The target is the biotin carboxyl carrier protein of a bacterial acetyl-CoA carboxylase, the subunit that ferries biotin between the enzyme's active sites.

Target sequence: MSAERADGLVAIEAAVTSVFYRRPSPGDPPFVEEGSQVNEDSVVCLLEIMKCFRSVPAAVKGKVVKIVAQNENYVKKGDVLMLIRPEK

Starting binder, a nanobody (VHH): QVQLVESGGALVQPGGSLRLSCAASGFTSSVYVDSWYRQAPGKEREWVAAILSDLEYISYEDSVKGRFTISRDDARNTVYLQMNSLKPEDTAVYYCAREDLGPWGSKNYWGQGTQVTVSS

Structure prediction before any mutation:
């Protein structure tokens, strides 16, 4: 879930209380790093609830500015996972 | 107990300059967005400028671009708004706000406001 902000950044928010993962599996590199360029369909993280994993797309074209959530930690619905600087 | 305290508001002539300060204390998160808002008499509070805690992102409302500069001094835990080429339209109470994006969820904090008056 993404949300436009007054400051012009787009927040990727947790749609449900879940566990946040930065990578597809423990041995893989992260989907994105701070500074990564993304498109609307770029997967930026996984959210796990009840052993079900869901890919989260960036939903906007832009650059990842900040990754707020910590890998393998619980996040609550509405928590900001990362901030993206959108392109035009 | 967290606190934001604005200072530096004054009466100035059109074309003048002011520097506002916002001293932050009691915050423990390293990820946050500091912003300035302003509210003119009879109007809704409007966003003016923002700066991300790691300085990777700075943005301004269109009407202040080129005239106002937001900055931060980490050693003093203070956010500044340098306001140049002031116009009567800039007259307002200016508020400092921090959005704390810490691991325990987002929370917004506001200062008490400081009055800026631009008149001849």
């Amino acid at each position: 879930m993404s949300a436009e902000r007054a400051d012009g950044l787009v927040a990727i928010e947790a749609a449900v209380t879940s566990v946040f993962y930065r990578r597809p599996s423990p041995g893989d590199p992260p989907f994105v790093e701070e500074g990564s360029q993304v498109n609307e369909d770029s997967v930026v993280c996984l959210l796990e609830i009840m052993k079900c994993f869901r890919s989260v797309p960036a939903a906007v074209k832009g650059k990842v500015v900040k990754i707020v959530a910590q890998n393998e930690n619980y996040v609550k619905k509405g928590d900001v996972l990362m901030l993206i600087r959108p392109e035009k | 107990q967290v606190q934001l305290v604005e200072s530096g508001g004054a009466l100035v002539q059109p074309g003048g300059s002011l520097r506002l300060s916002c001293a932050a204390s009691g915050f423990t998160s390293s990820v946050y967005v500091d912003s300035w808002y302003r509210q003119a008499p009879g109007k809704e509070r409007e966003w003016v400028a923002a700066i991300l805690s790691d300085l990777e992102y700075i943005s301004y409302e269109d009407s202040v671009k080129g005239r106002f500069t937001i900055s931060r001094d980490d050693a003093r835990n203070t956010v500044y708004l340098q306001m140049n080429s002031l116009k009567p339209e800039d007259t307002a109470v200016y508020y400092c706000a921090r959005e704390d994006l810490g691991p325990w969820g987002s929370k917004n904090y506001w200062g008490q406001g400081t009055q800026v008056t631009v008149s001849s």

Numbering is sequential along each chain, with no antibody scheme. The site on the target combines strand residues (A11, V65, K66, L83, R85) with loop residues (R5 to L9, E34, V68, D79, V80). All structures here are predicted, and effects on binding are computed from them, not measured. Each mutant is made from and compared with the best design so far, called the parent sequence.

## Mutant 1: E99W

E99W on the binder: predicted binding up against the starting sequence. In CDR3, E99 forms a salt bridge with target R5. Tryptophan gives that up but lies against R5, A11, V80 and L83, and covering this largely hydrophobic patch is probably worth more than the charge pair. The change is kept.

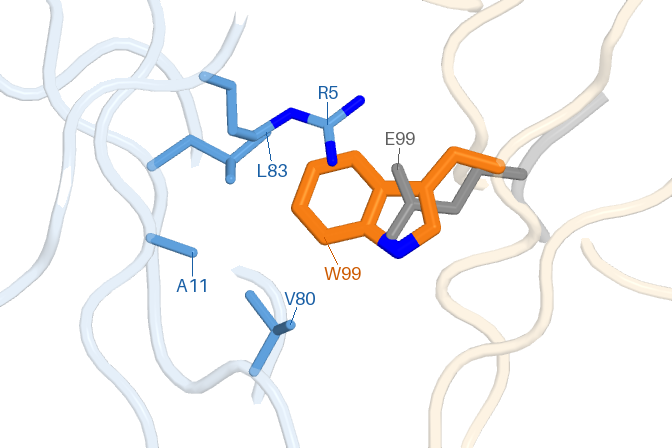
E99W, with the old side chain in gray, the new one in orange, and target R5, A11, V80 and L83 in blue. Here and below, any dashes link polar atoms that lie close in one sampled model; the description keeps to bonds found in a majority of the models.

## Mutant 2: Y57N

The computed effect of Y57N on binding is unfavorable. Y57 in CDR2 hydrogen-bonds to the backbone of target D7 and rests against L9, V65 and R85. The mutant cannot be placed reliably, perhaps because asparagine is too short to span these residues. Y57 stays.

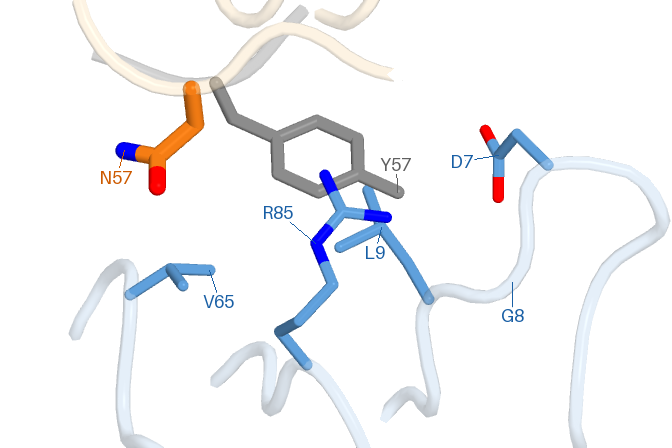
Y57N beside target D7, G8, L9, V65 and R85.

## Mutant 3: Y57F

The Y57F change seems to hurt predicted binding badly. Phenylalanine keeps the ring, yet the complex has no dependable arrangement. This suggests that the tyrosine hydroxyl, the likely partner of the target's D7 backbone, matters a great deal. The change is dropped.

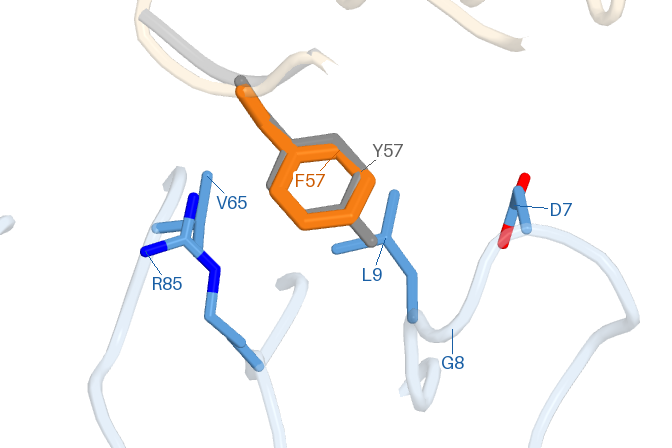
Y57F laid onto the parent's pose, with target D7, G8, L9, V65 and R85.

## Mutant 4: W99R

Adding W99R to the binder is expected to make binding much weaker. W99 covers target R5, A11, V80 and L83, whereas the mutant's position on the target is uncertain. A positive charge plausibly suits neither the hydrophobic patch nor R5. W99 stays.

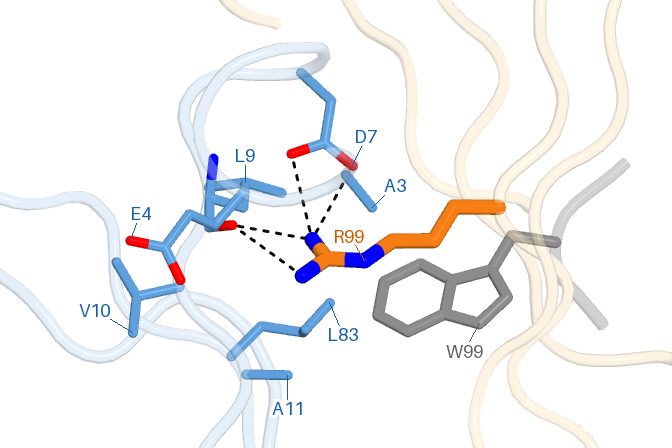
W99R among target residues including D7, L9, A11 and L83.

## Mutant 5: A50K

A50K on the binder: predicted binding far down against the parent sequence. A50 in CDR2 only grazes target D7. Lysine could in principle pair with that aspartate, but no clear binding mode emerges, so there may be no room for a long side chain. Alanine is retained.

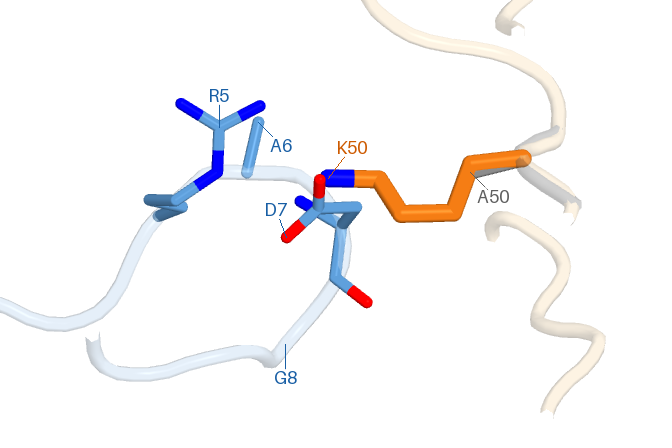
A50K laid onto the parent's pose, with target R5, A6, D7 and G8.

## Mutant 6: E56S

The computed effect of E56S on binding is strongly favorable. In CDR2, E56 just brushes target R85, and serine just brushes V65. Elsewhere, binder L52 gains contact with target K66. A small neutral residue may let the loop sit better, though the contacts at 56 do not explain so large a gain. E56S joins E99W in the parent sequence.

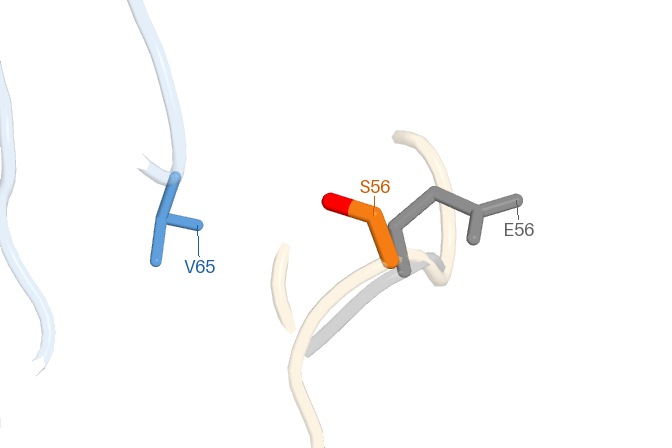
E56S beside target V65.

## Mutant 7: N108D

The N108D change seems to help predicted binding. N108 in CDR3 has no lasting target contact, while aspartate forms a salt bridge with target R5, the likely source of the gain. Binder L101 also picks up target L83, and binder W99 loses target V80. The change is carried forward.

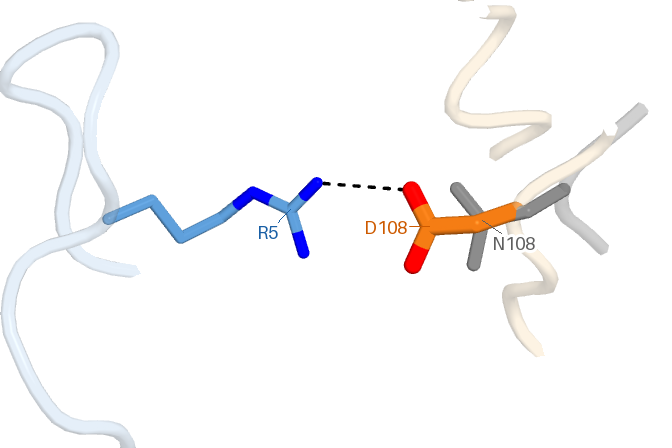
N108D beside target R5.

## Mutant 8: D54Y

Adding D54Y is predicted to make binding much weaker. D54 in CDR2 lies against target K66 and forms a salt bridge with it, while tyrosine holds no consistent contact. The bridge apparently outweighs any repulsion from the target's nearby E34. D54 stays.

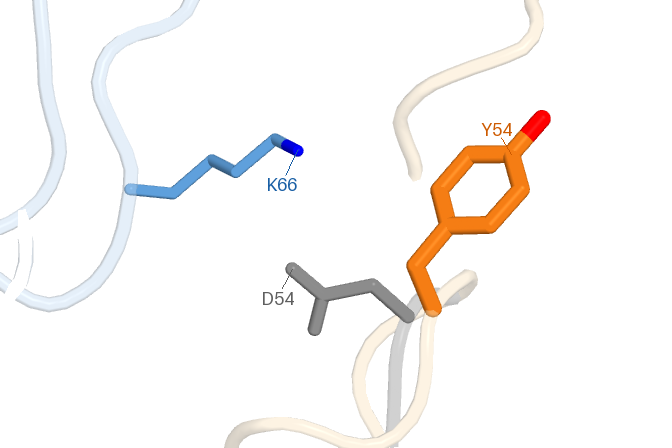
D54Y beside target K66.

## Mutant 9: W99R

W99R on the binder, now alongside S56 and D108: predicted binding down against the parent sequence. Arginine forms a salt bridge with target D7 and still touches R5, but brings a like charge close to it and loses tryptophan's packing against A11 and L83. The new bridge seems not to cover those costs, and the change is dropped.

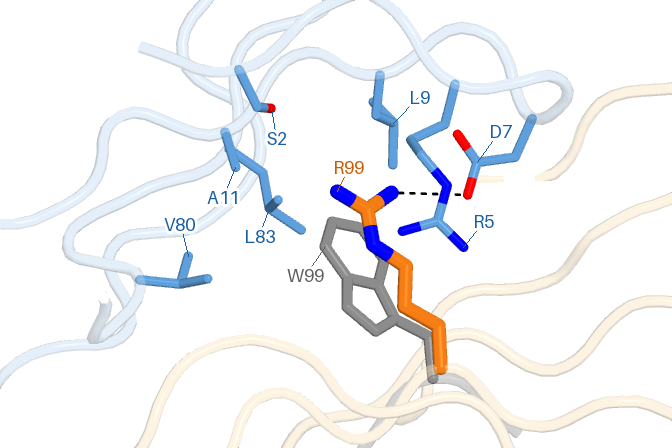
W99R with target residues including R5, D7, A11 and L83.

## Mutant 10: G105N

The computed effect of G105N on binding is essentially null. G105 in CDR3 skims target D79, and asparagine finds no stable partner, so the position looks peripheral. The parent sequence is unchanged.

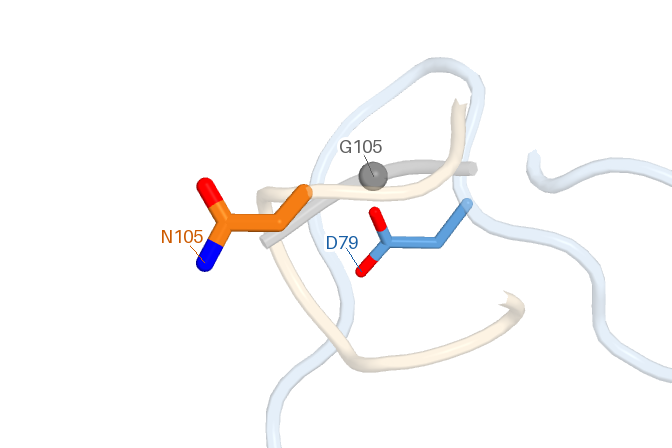
G105N near target D79.

## Mutant 11: V31Y

The V31Y change seems to hurt predicted binding. At this CDR1 position, both residues sit against target K66 and V68, and the mutant even loses the like-charge approach of binder D54 to target E34. The contacts do not explain the decline, although the ring may be too bulky. V31 stays.

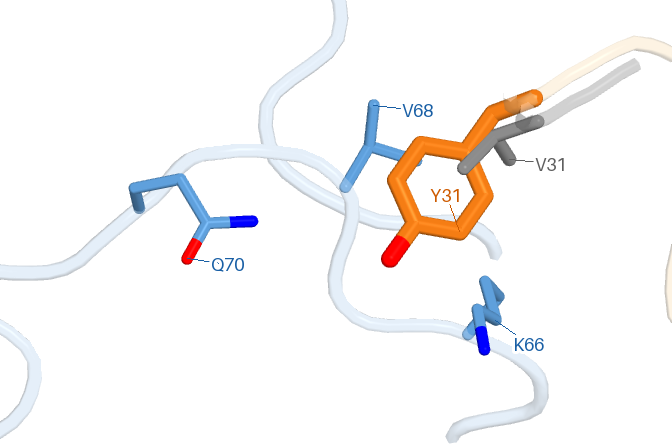
V31Y with target K66, V68 and Q70.

## Mutant 12: Y57M

Adding Y57M is expected to make binding much weaker. Tyrosine's hold on target D7, L9, V65 and R85 gives way to a complex that cannot be modelled with confidence, and the change is dropped. Together with the asparagine and phenylalanine mutants, this suggests that ring and hydroxyl are both needed.

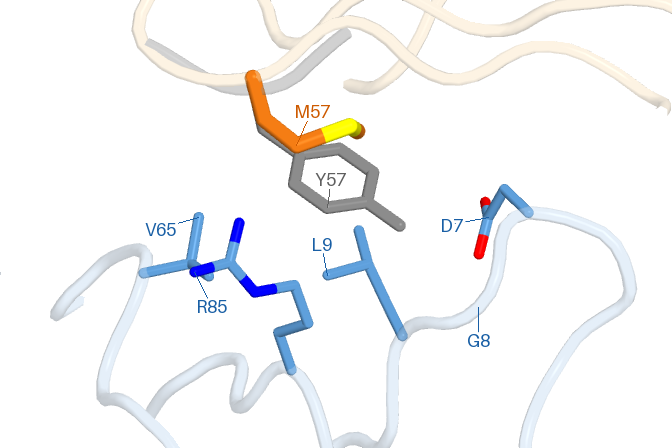
Y57M laid onto the parent's pose, with target D7, G8, L9, V65 and R85.

## Mutant 13: W99E

W99E on the binder: predicted binding far down against the parent sequence. Glutamate regains its salt bridge with target R5 but gives up the packing against R5, A11 and L83. Binder D108 loses its own bridge to R5, and binder L101 loses target L83. The two acidic side chains probably compete for one arginine. W99 stays.

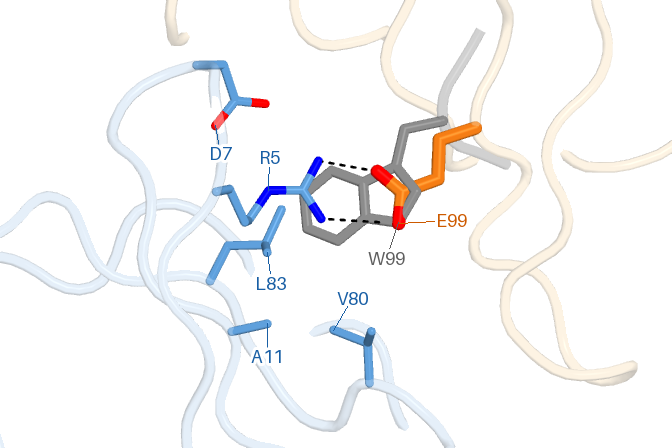
W99E with target R5, D7, A11, V80 and L83.

## Mutant 14: L52Y

The computed effect of L52Y on binding is strongly unfavorable. L52 in CDR2 leans on target K66, and with tyrosine the binder finds no convincing placement. The larger, stiffer side chain may crowd the interface. Leucine is retained.

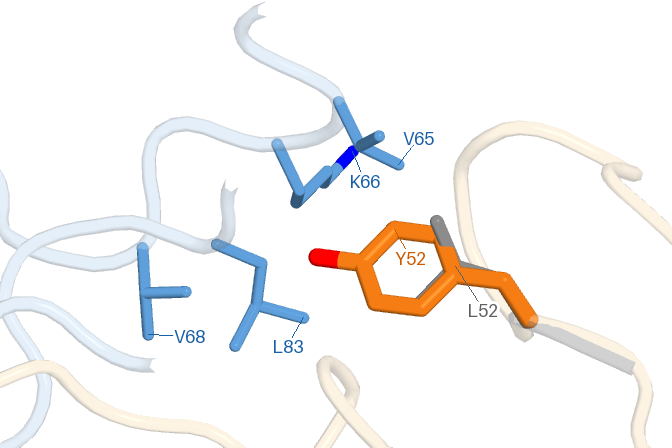
L52Y laid onto the parent's pose, with target V65, K66, V68 and L83.

## Mutant 15: V31Q

The V31Q change seems to do next to nothing to predicted binding. Glutamine keeps valine's contact with target V68 and adds a hydrogen bond to its backbone, but no longer lies against K66. Gain and loss may cancel, and the change is not kept.

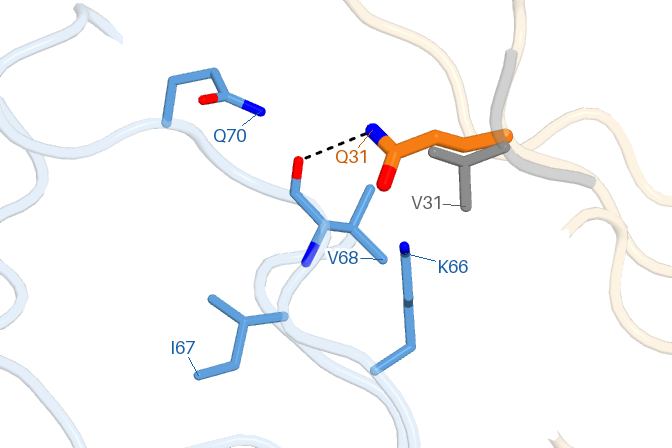
V31Q with target K66, I67, V68 and Q70.

## Mutant 16: L55G

Adding L55G is expected to leave binding about the same. Neither leucine nor glycine at this CDR2 position keeps in touch with the target, so the side chain probably contributes little. The parent sequence stands.

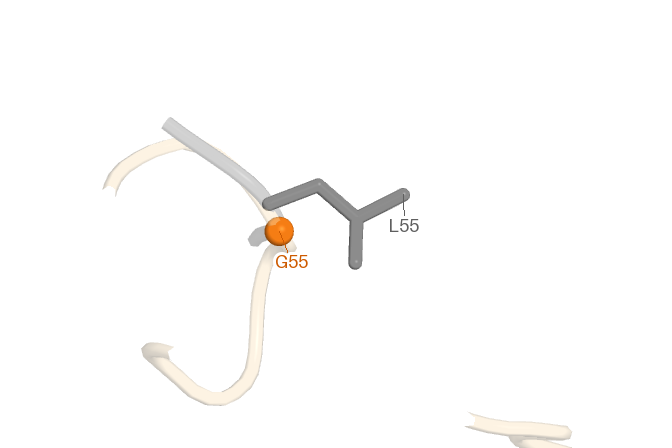
L55G, with no target residue close enough to draw.

## Mutant 17: V31I

V31I on the binder: predicted binding flat against the parent sequence. Isoleucine meets target K66 and V68 as valine does, and its extra carbon appears to add nothing. V31 stays.

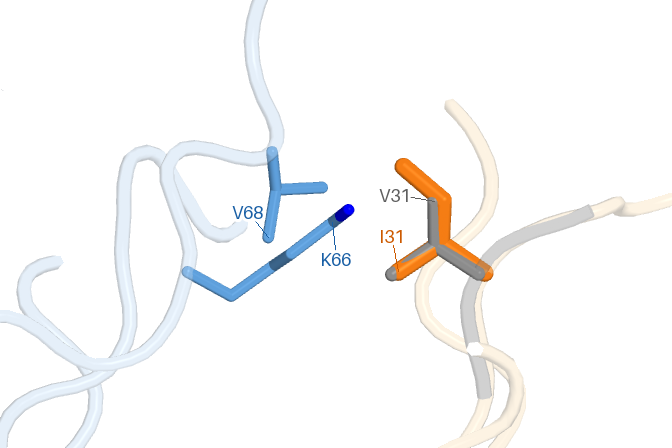
V31I with target K66 and V68.

## Resulting design

The best design in the series is mutant 7, which carries E56S+E99W+N108D. Its predicted binding is far better than that of the starting sequence, and its interface is modelled with confidence.

Final sequence: QVQLVESGGALVQPGGSLRLSCAASGFTSSVYVDSWYRQAPGKEREWVAAILSDLSYISYEDSVKGRFTISRDDARNTVYLQMNSLKPEDTAVYYCARWDLGPWGSKDYWGQGTQVTVSS

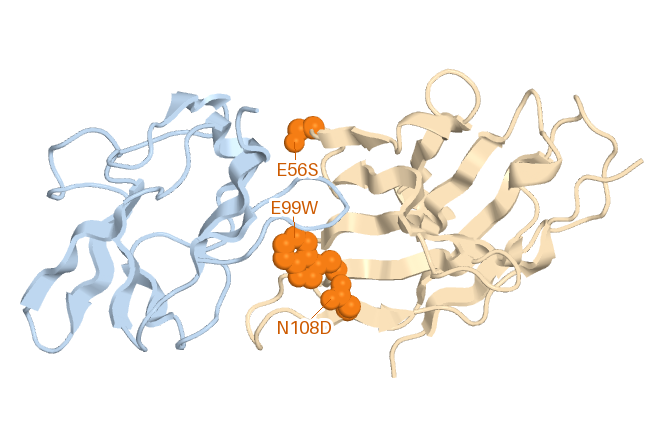
The whole final complex, with the target in pale blue, the binder in pale orange, and side chains that differ from the start as orange spheres.

## What the target wants from a binder

In CDR3, the predictions favor a large hydrophobic side chain beside a separate acidic one. Binder W99 covers target R5, A11 and L83, binder L101 covers target V68, V80 and L83, and binder D108 supplies the countercharge to R5.

Around the target's D7, they favor tyrosine at binder position 57, which offers both packing and a backbone hydrogen bond. Binder S59 also bonds to that backbone, and framework W47 rests on target A6 and D7, though neither is varied here. Around the target's K66, they favor an acidic residue at binder position 54, leucine at 52 and a modest side chain at 31, where valine, isoleucine and glutamine fare alike. At binder position 56, small neutral serine is much preferred to glutamate, while 55 and 105 tolerate the one change tried at each.

The predictions argue against either charge at binder position 99, replacing Y57, lysine at 50, and tyrosine at 31, 52 or 54.